# Shaping a minibinder against a GntR-type protein

The target is a GntR-type helix-turn-helix protein from Pseudomonadota, possibly shown only in part, and the binder is an 86-residue minibinder.

Target sequence: MVTTASLNAAAYDALKARIVRGDLRPGAPLSERALCDELAVSRTPLREALKRLANEGLVEISETRRARVARVSVDEVVNLLAVMAVLEGLSGEQACEKASEADLVELARLQNEMESAYARADHAAYFALNQQIHLSILRMADNGPLTEYFHNLNARLRHVRERLTPTPDRWRQAVDEHAEMLALLRRRDAKRLRTLMEAHLRSKTDAYVAAMLNEGLVSMSRAA

Starting binder: SRRRREVERLLRSILRALRNGTMSLVGVYRKFARVVEHVDDEELIEEVVRLLLQHYAASQRGDRRRARRAERQLARAFKRVERAVR

Predicted complex (target, then binder):
């Protein structure tokens, strides 16, 4: 009983981490046999973990009980981004209330590095630093439920997000928006930071949809 | 038919929006998804999606010449979609 619950939790955490990291792509099959071997668990705790992940939208389980990493529709992405925008806004609001001066110094360092990556046209470094900045704000918010829901939703969007390629004008605008986020955080202007972070993410919705269509993550054509 | 007239209205709305820049890519996708429900030609649908993405990319870069070219190709493809309504 307690042992089974512990194995379920361990299997769930390990699988979720692999999905969140992007090690498992949307639509990838999840072999129960292989996963039992890798995670050193029997089928029962593995199936419970898979069911929990399916309830969270990270896994799809077919009628024949075959599991795969969930794919998302365009409408789901639009809805997920709307929810994510609210969560990101809340993280900024609560970071204004809770961030230490050391947190702000570290965030300023990340911002400087991101501006340097932009100046060098280093897309990979820019993307990584952008993620670190948003995760740092999330940590500063110090809100367990917010962190949990953010990571769950972000995992469903990670593959699409990694394929976003901004135009030069949009890229410059994003750098400027991040500089404004830091300025508002330093001033502890919770309401304006919440609004800015919500708008920042919502403004990317078309780019997400375009990336999905280009990558073949969803097809507009369907059997009649 | 009623089905064909609805498709024609949706496609005209999309084309007008592309010309005027008045609809987001999400909006265009949602309208075209309603069209797809009435068309079985997967190759034609894929061609339209490619052209919509070409128009979007050109518009994001400010490349008006390529955006207009994609628009003209879409207009021709839309007439083929209208004929393919089941």
């Amino acid at each position: 009983m307690v042992t089974t619950a512990s194995l379920n939790a361990a299997a769930y955490d390990a699988l979720k981490a692999r999905i969140v990291r992007g090690d498992l792509r949307p639509g990838a099959p999840l072999s129960e046999r292989a996963l039992c071997d890798e995670l050193a668990v029997s089928r029962t705790p593995l199936r419970e973990a898979l069911k929990r992940l399916a309830n969270e939208g990270l896994v799809e389980i077919s009628e024949t009980r075959r599991a795969r990493v969930a794919r998302v529709s365009v409408d789901e992405v639009v809805n997920l981004l709307a929810v994510m925008a609210v969560l990101e806004g809340l993280s900024g609001e609560q970071a204004c209330e809770k961030a230490s001066e050391a947190d702000l110094v570290e965030l300023a360092r990340l911002q400087n590095e991101m501006e340097s990556a932009y100046a060098r046209a280093d897309h990979a470094a820019y993307f990584a630093l952008n993620q670190q900045i948003h995760l740092s704000i999330l940590r500063m918010a110090d809100n367990g439920p917010l962190t949990e829901y953010f990571h769950n939703l972000n995992a469903r969007l990670r593959h699409v997000r990694e394929r976003l390629t901004p135009t030069p004008d949009r890229w410059r605008q994003a750098v400027d928006e991040h500089a404004e986020m830091l300025a508002l955080l330093r001033r502890r202007d919770a309401k304006r930071l919440r609004t800015l972070m919500e708008a920042h993410l919502r403004s990317k919705t078309d780019a997400y949809v375009a990336a999905m269509l280009n990558e073949g993550l969803v097809s507009m054509s369907r059997a009649a | 038919s009623r089905r064909r007239r609805e498709v024609e209205r949706l496609l005209r709305s999309i084309l007008r929006a592309l010309r005027n820049g008045t609809m987001s890519l999400v909006g265009v996708y949602r309208k075209f998804a309603r069209v797809v429900e009435h068309v079985d030609d997967e190759e034609l649908i894929e061609e339209v999606v490619r052209l919509l993405l070409q128009h979007y990319a050109a518009s994001q870069r400010g490349d008006r010449r390529r955006a207009r070219r994609a628009e003209r190709q879409l207009a021709r493809a839309f007439k083929r979609v209208e004929r393919a309504v089941r």

The site includes the target's helical residues V74, D75 and V78, a helical stretch from D206 to N214, and the tail around M220. The binder meets it with helices 2 and 3. Every structure and binding outcome here is a prediction from modelling, not a measurement.

Each trial makes one or more swaps in the binder, and is compared with the running best, initially the starting design.

## The tail and the edges of the site

Trial 1. The binder's loop residue D40 has no steady contact with the target. Would D40E make the binder lose grip?

Prediction: No, its grip stays about the same. The longer acid finds no lasting partner either, and the swap is dropped.

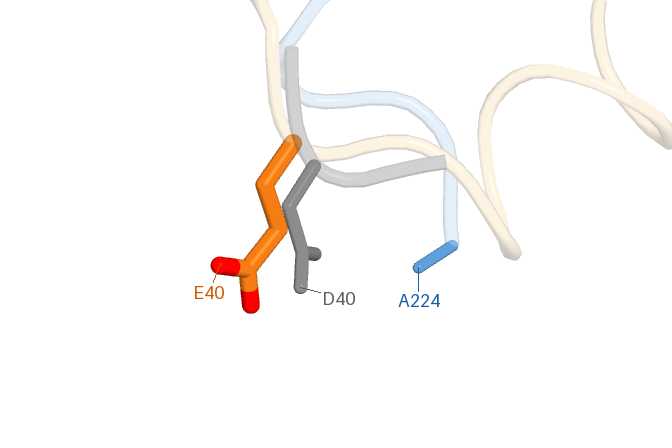
D40E near the target's A224, with the old side chain gray, the new one orange and target residues blue. Here and below, any dashes link polar atoms that lie close in one sampled model; the text goes by what most predictions agree on, which may be fewer bonds.

Trial 2. Q60, on binder helix 3, grazes the target's T167. What does Q60H mean for binding?

Prediction: Reduced binding, so Q60 stays. Histidine only brushes the target's T167 and D169, and these faint contacts do not explain the loss.

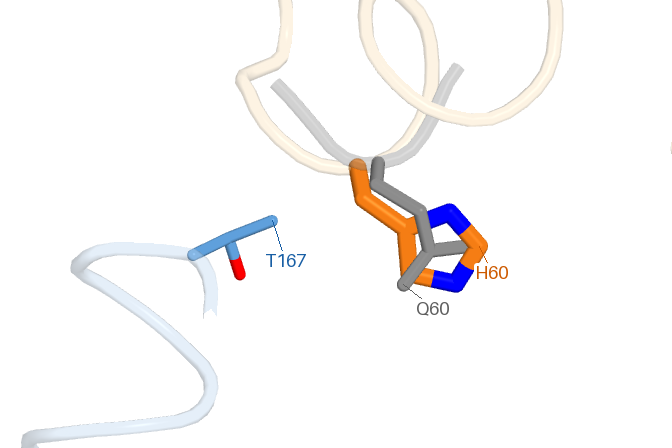
Q60H beside the target's T167.

Trial 3. F32, on binder helix 2, rests against the target's M220. Is the binder worse after F32M?

Prediction: No, it binds about the same. Methionine also packs against M220, suggesting that this hydrophobic contact needs no aromatic ring. F32 is retained.

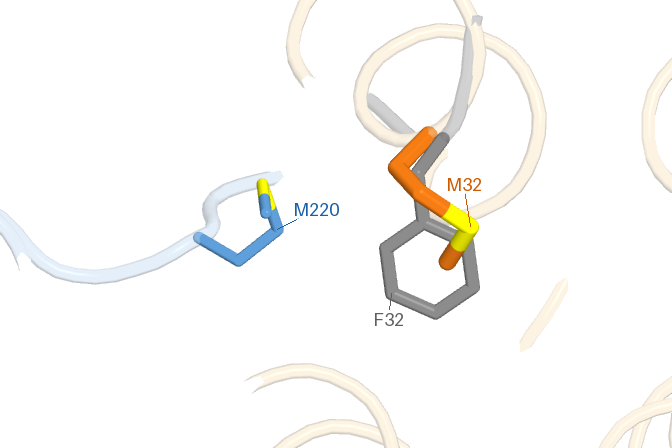
F32M beside the target's M220.

Trial 4. The binder's D40 is still without a partner. Does D40N strengthen, weaken or preserve binding?

Prediction: Roughly preserves it, by this estimate. Asparagine makes no steady contact, so the charge appears to matter little here. D40 stays.

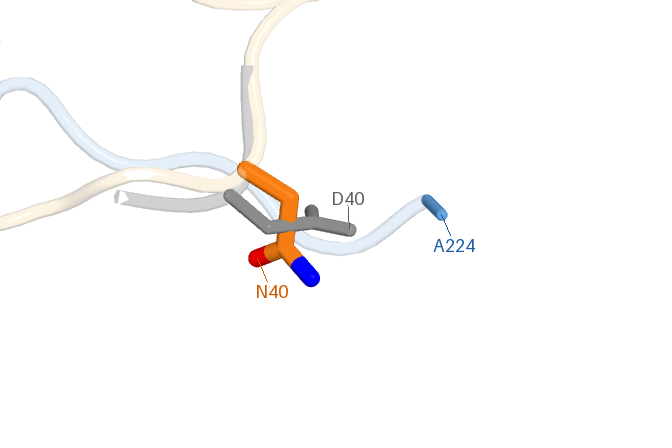
D40N near the target's A224.

Trial 5. E42, on binder helix 3, makes no lasting contact with the target. Would E42N loosen the binder's grip?

Prediction: No, its grip would tighten. N42 lies against the target's S221 and hydrogen-bonds to the backbone of R222, while the binder's E46 gains a hydrogen bond to S221. The short, neutral amide probably helps settle the tail against the binder. E42N joins the running best.

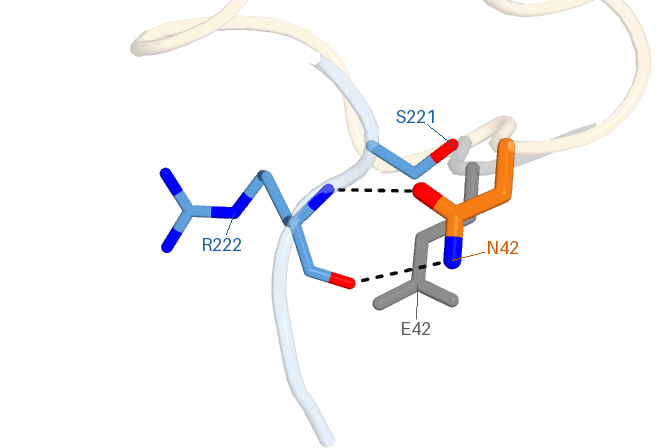
E42N with the target's S221 and R222.

## The helical face around A210

Trial 6. The binder's E37, on helix 2, makes a backbone hydrogen bond with the target's R222. Its L53, on helix 3, packs against the target's A210, L213 and N214. What follows for binding from E37D+L53F?

Prediction: Greatly reduced binding, and the pair is discarded. The model cannot place the binder with confidence. Phenylalanine may crowd the space that leucine fills, but neither swap is tested alone.

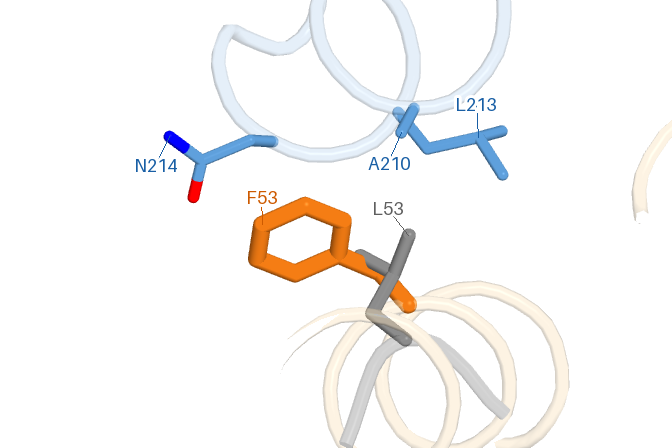
L53F with the target's A210, L213 and N214.

Trial 7. The binder's loop residue S24 skims the target's D206. Next to it, L25 on helix 2 makes a backbone hydrogen bond with D206 and packs against D206, V209 and A210. Does S24K+L25R make a worse binder than the running best?

Prediction: Yes, it binds far worse, so neither swap is kept. No reliable pose emerges. Although D206 is acidic, arginine at 25 would bring a charge against nonpolar V209 and A210, a plausible cost that cannot be separated from S24K.

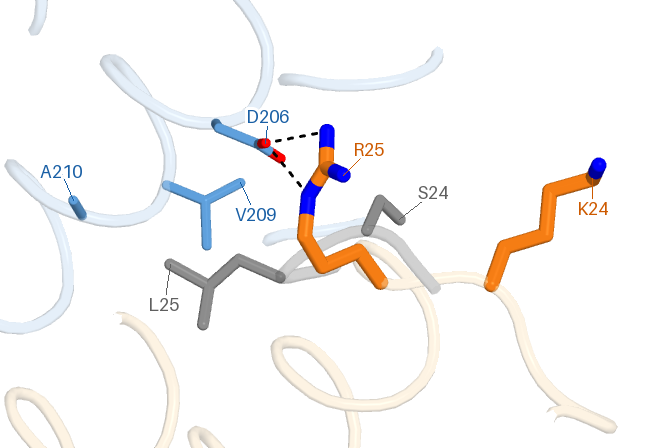
S24K+L25R with the target's D206, V209 and A210.

Trial 8. A33, on binder helix 2, only just reaches the target's M220, while the binder's L53 sits on A210, L213 and N214. What is your best estimate for A33L+L53K: stronger, weaker or unchanged binding?

Prediction: Much weaker, and both swaps are dropped. The binder's placement becomes uncertain. Burying lysine on a largely nonpolar patch is a likely cause, though A33L may contribute.

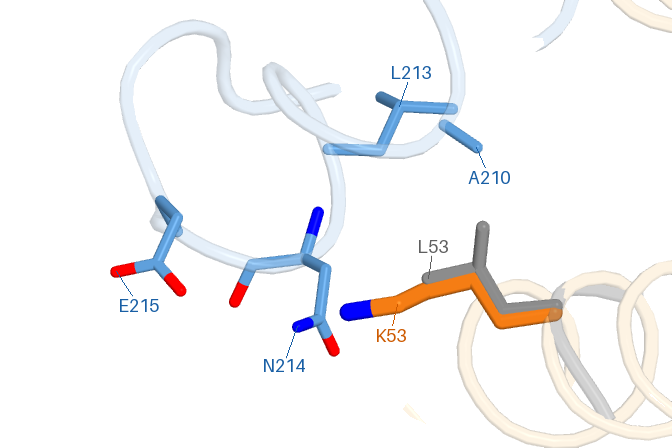
L53K, overlaid on the earlier design's pose, with the target's A210, L213, N214 and E215.

## R170, M220 and the face of binder helix 2

Trial 9. In the running best, the binder's Q60 hydrogen-bonds to the target's R170. Would a Q60E variant lose grip?

Prediction: No, it would hold more tightly. E60 forms a salt bridge with R170, and the binder's E46 now packs against the target's S221. Glutamate keeps glutamine's reach and adds a complementary charge, which likely explains the gain. Q60E is carried forward.

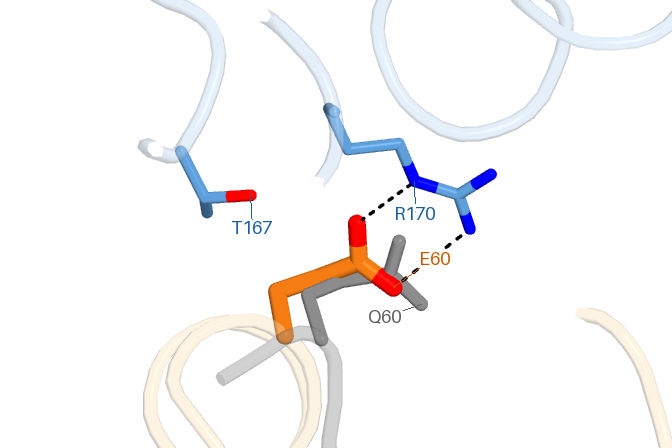
Q60E with the target's T167 and R170.

Trial 10. V36, on binder helix 2, packs against the target's M220. How does V36W affect binding?

Prediction: Reduced binding, so V36 stays. Tryptophan still touches M220, but the binder's Y29 and F32 lose it, and L25 loses the target's V209. New contacts from the binder's V26 to V209 and N42 to R222 apparently do not compensate. The large ring probably disturbs its neighbours' packing.

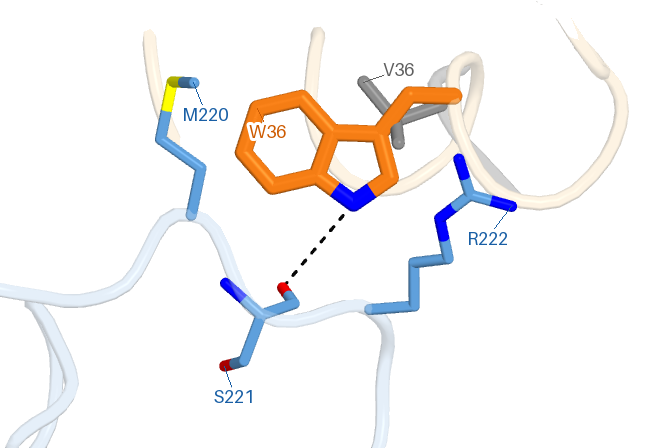
V36W with the target's M220, S221 and R222.

Trial 11. The binder's L25 lies on the target's D206, V209 and A210, and its A33 grazes M220. Is the binder worse after L25F+A33K?

Prediction: No, it binds better, and both swaps enter the running best. F25 keeps leucine's contacts and also reaches the target's L213, while K33 forms a salt bridge with D75. The binder's V26 gains packing against T205, D206 and V209. Broader nonpolar contact and the new charge pair could both help, and this trial cannot divide the credit.

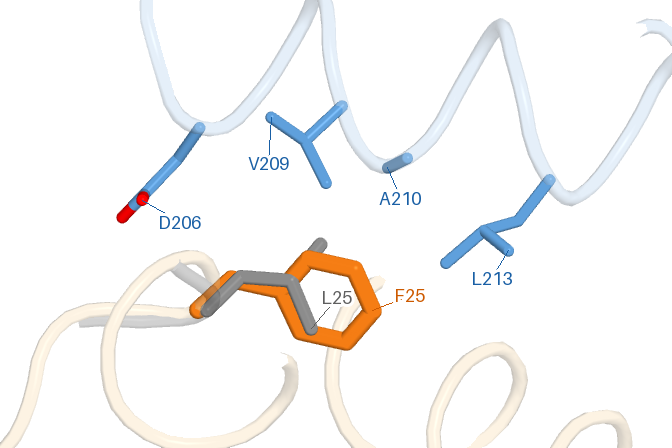
L25F with the target's D206, V209, A210 and L213.

Trial 12. The binder's D40 now forms a salt bridge with the target's R222. Does D40L strengthen, weaken or preserve binding?

Prediction: Roughly preserves it, and D40 is retained. Leucine packs against R222 instead, while the binder's Y29 loses contact with the target's V209. With acid, amide and hydrocarbon all tolerated at 40, the salt bridge seems dispensable.

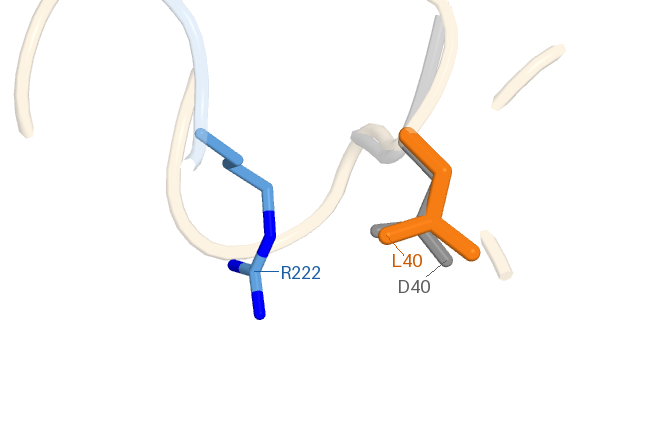
D40L beside the target's R222.

## Around D206 and R170

Trial 13. Y56, on binder helix 3, packs against the target's D206 and A210 and hydrogen-bonds to the backbone of A207. Would Y56F loosen the grip?

Prediction: Yes, by a large margin, so Y56 stays. Phenylalanine packs against all these residues but makes no hydrogen bond. Because only the hydroxyl is removed, its bond to A207 is probably an important anchor.

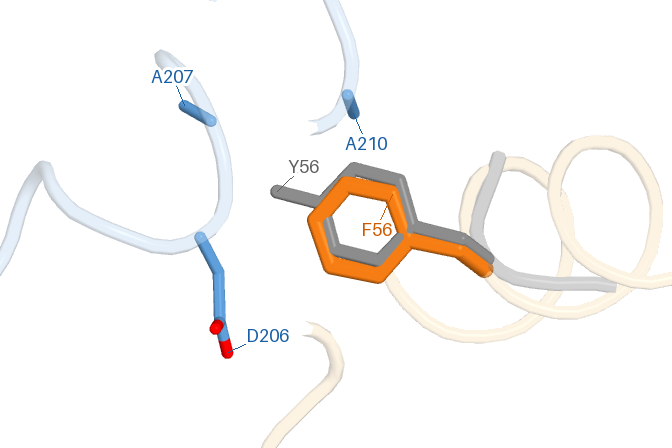
Y56F with the target's D206, A207 and A210.

Trial 14. On binder helix 3, E46 hydrogen-bonds to the target's S221, and E60 packs and forms a salt bridge with R170. What is the consequence of E46D+E60D?

Prediction: Reduced binding, and both glutamates stay. The aspartates keep those interactions, and D60 also touches the target's T167. Shorter side chains may give poorer geometry, but the contacts reveal neither the cause nor the swap responsible.

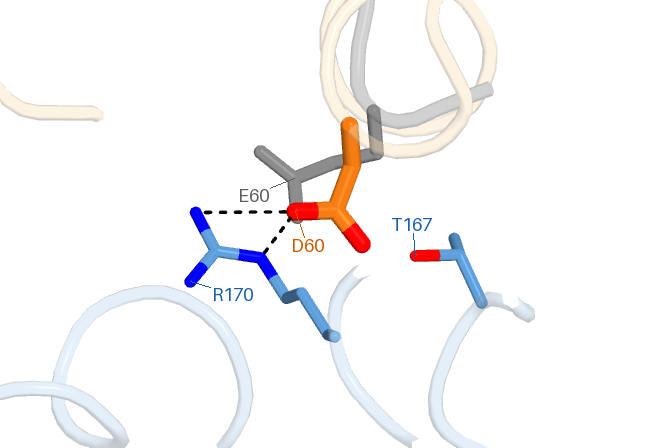
E60D with the target's T167 and R170.

Trial 15. The binder's F25 covers the target's D206, V209, A210 and L213. Is the binder worse than the running best after F25L?

Prediction: Yes, it binds worse, so F25 stays. Leucine no longer reaches L213, the binder's V26 loses packing on D206 and V209, and its Y29 loses V209. Since K33 remains, this isolates a benefit of phenylalanine, which seems to support its neighbours' packing as well as its own.

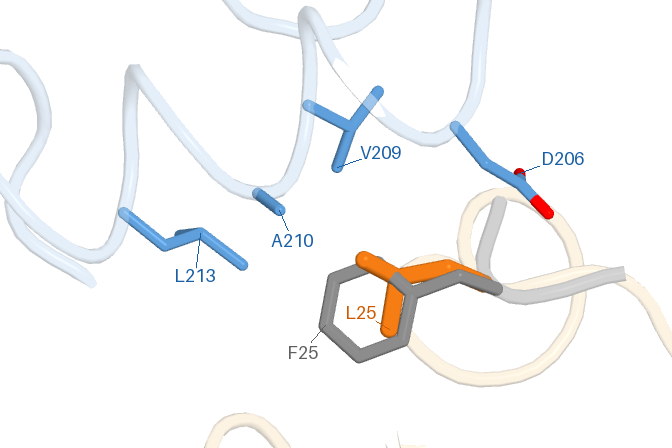
F25L with the target's D206, V209, A210 and L213.

Trial 16. The binder's F25 spans that same patch, and V26 packs against the target's V78, T205, D206 and V209. Both make backbone hydrogen bonds with D206. Would you expect F25N+V26S to strengthen, weaken or preserve binding?

Prediction: It weakens binding greatly and is discarded. The model finds no dependable arrangement. Small polar side chains probably leave the nonpolar patch poorly covered, though each swap's share is unknown.

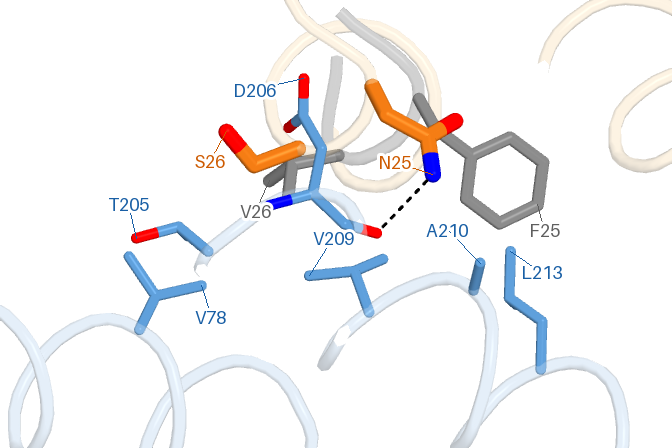
F25N+V26S with the target's V78, T205, D206, V209, A210 and L213.

## Beside R222

Trial 17. The binder's loop residue V39 lightly touches the target's R222. Would V39E cost the binder its grip?

Prediction: Yes, its grip would loosen sharply, and V39 stays. No pose can be assigned with confidence. So slight a contact does not explain the loss, although valine may help the binder's own fold.

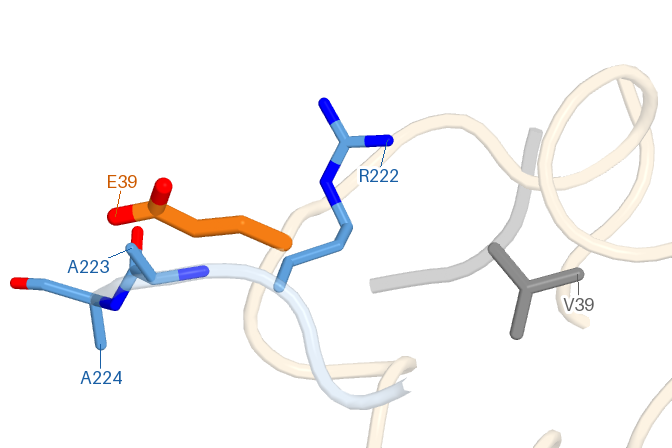
V39E, overlaid on the earlier design's pose, with the target's R222, A223 and A224.

Trial 18. R30, on binder helix 2, forms a salt bridge with the target's D75, while the binder's terminal R86 sits near the like-charged R222. What does R30L+R86Y do to binding?

Prediction: Reduced binding, so both arginines stay. Y86 packs against R222 and hydrogen-bonds to it, but L30 only brushes D75. The binder's V36 and N42 lose their hydrogen bonds with R222, and E46 loses its bond to S221. The missing salt bridge, the disturbed tail or both may be responsible.

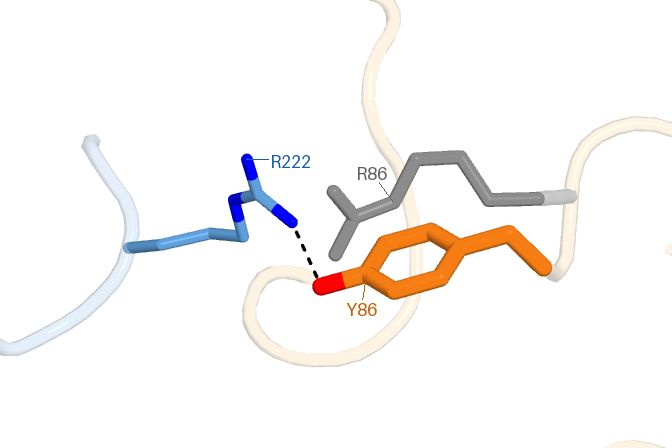
R86Y beside the target's R222.

## What the target wants

The best design carries L25F+A33K+E42N+Q60E. Its modelled interface is confident, and it is predicted to bind far better than the start.

Final binder: SRRRREVERLLRSILRALRNGTMSFVGVYRKFKRVVEHVDDNELIEEVVRLLLQHYAASERGDRRRARRAERQLARAFKRVERAVR

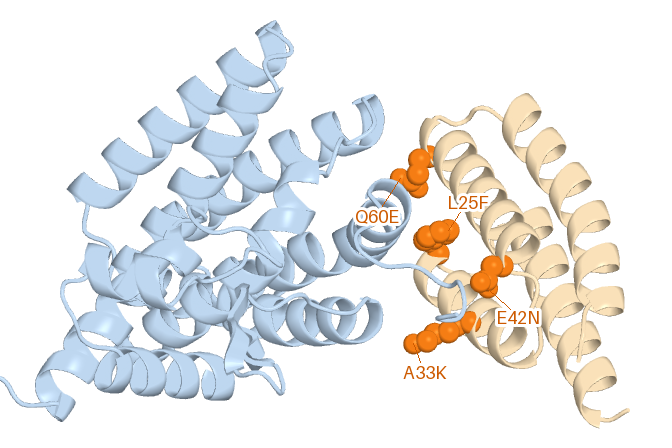
The final complex, with the target pale blue, the binder pale orange and side chains that differ from the start as orange spheres.

The predictions favor a nonpolar centre. The binder's F25, V26, Y29 and L53 cover the target's helical patch around V209, A210 and L213, with phenylalanine preferred to leucine at 25. The binder's F32, V36, I45 and V49 surround the target's M220. Methionine also serves at 32, but tryptophan at 36 is disfavored.

Around that centre, they favor well-placed polar groups on the binder: tyrosine at 56 for the target's A207 backbone, asparagine at 42 for the tail, and glutamate at 60 for R170. The binder's R30 and K33 pair with the target's D75, and its E46 bonds to S221, though none is tested alone. Binder position 40 tolerates varied side chains.

The predictions argue against losing the binder's Y56 hydroxyl, or placing histidine at 60 or glutamate at 39. Paired swaps also suggest avoiding charged or small polar residues at 25 and 26, replacing L53 with phenylalanine or lysine, and shortening both glutamates at 46 and 60.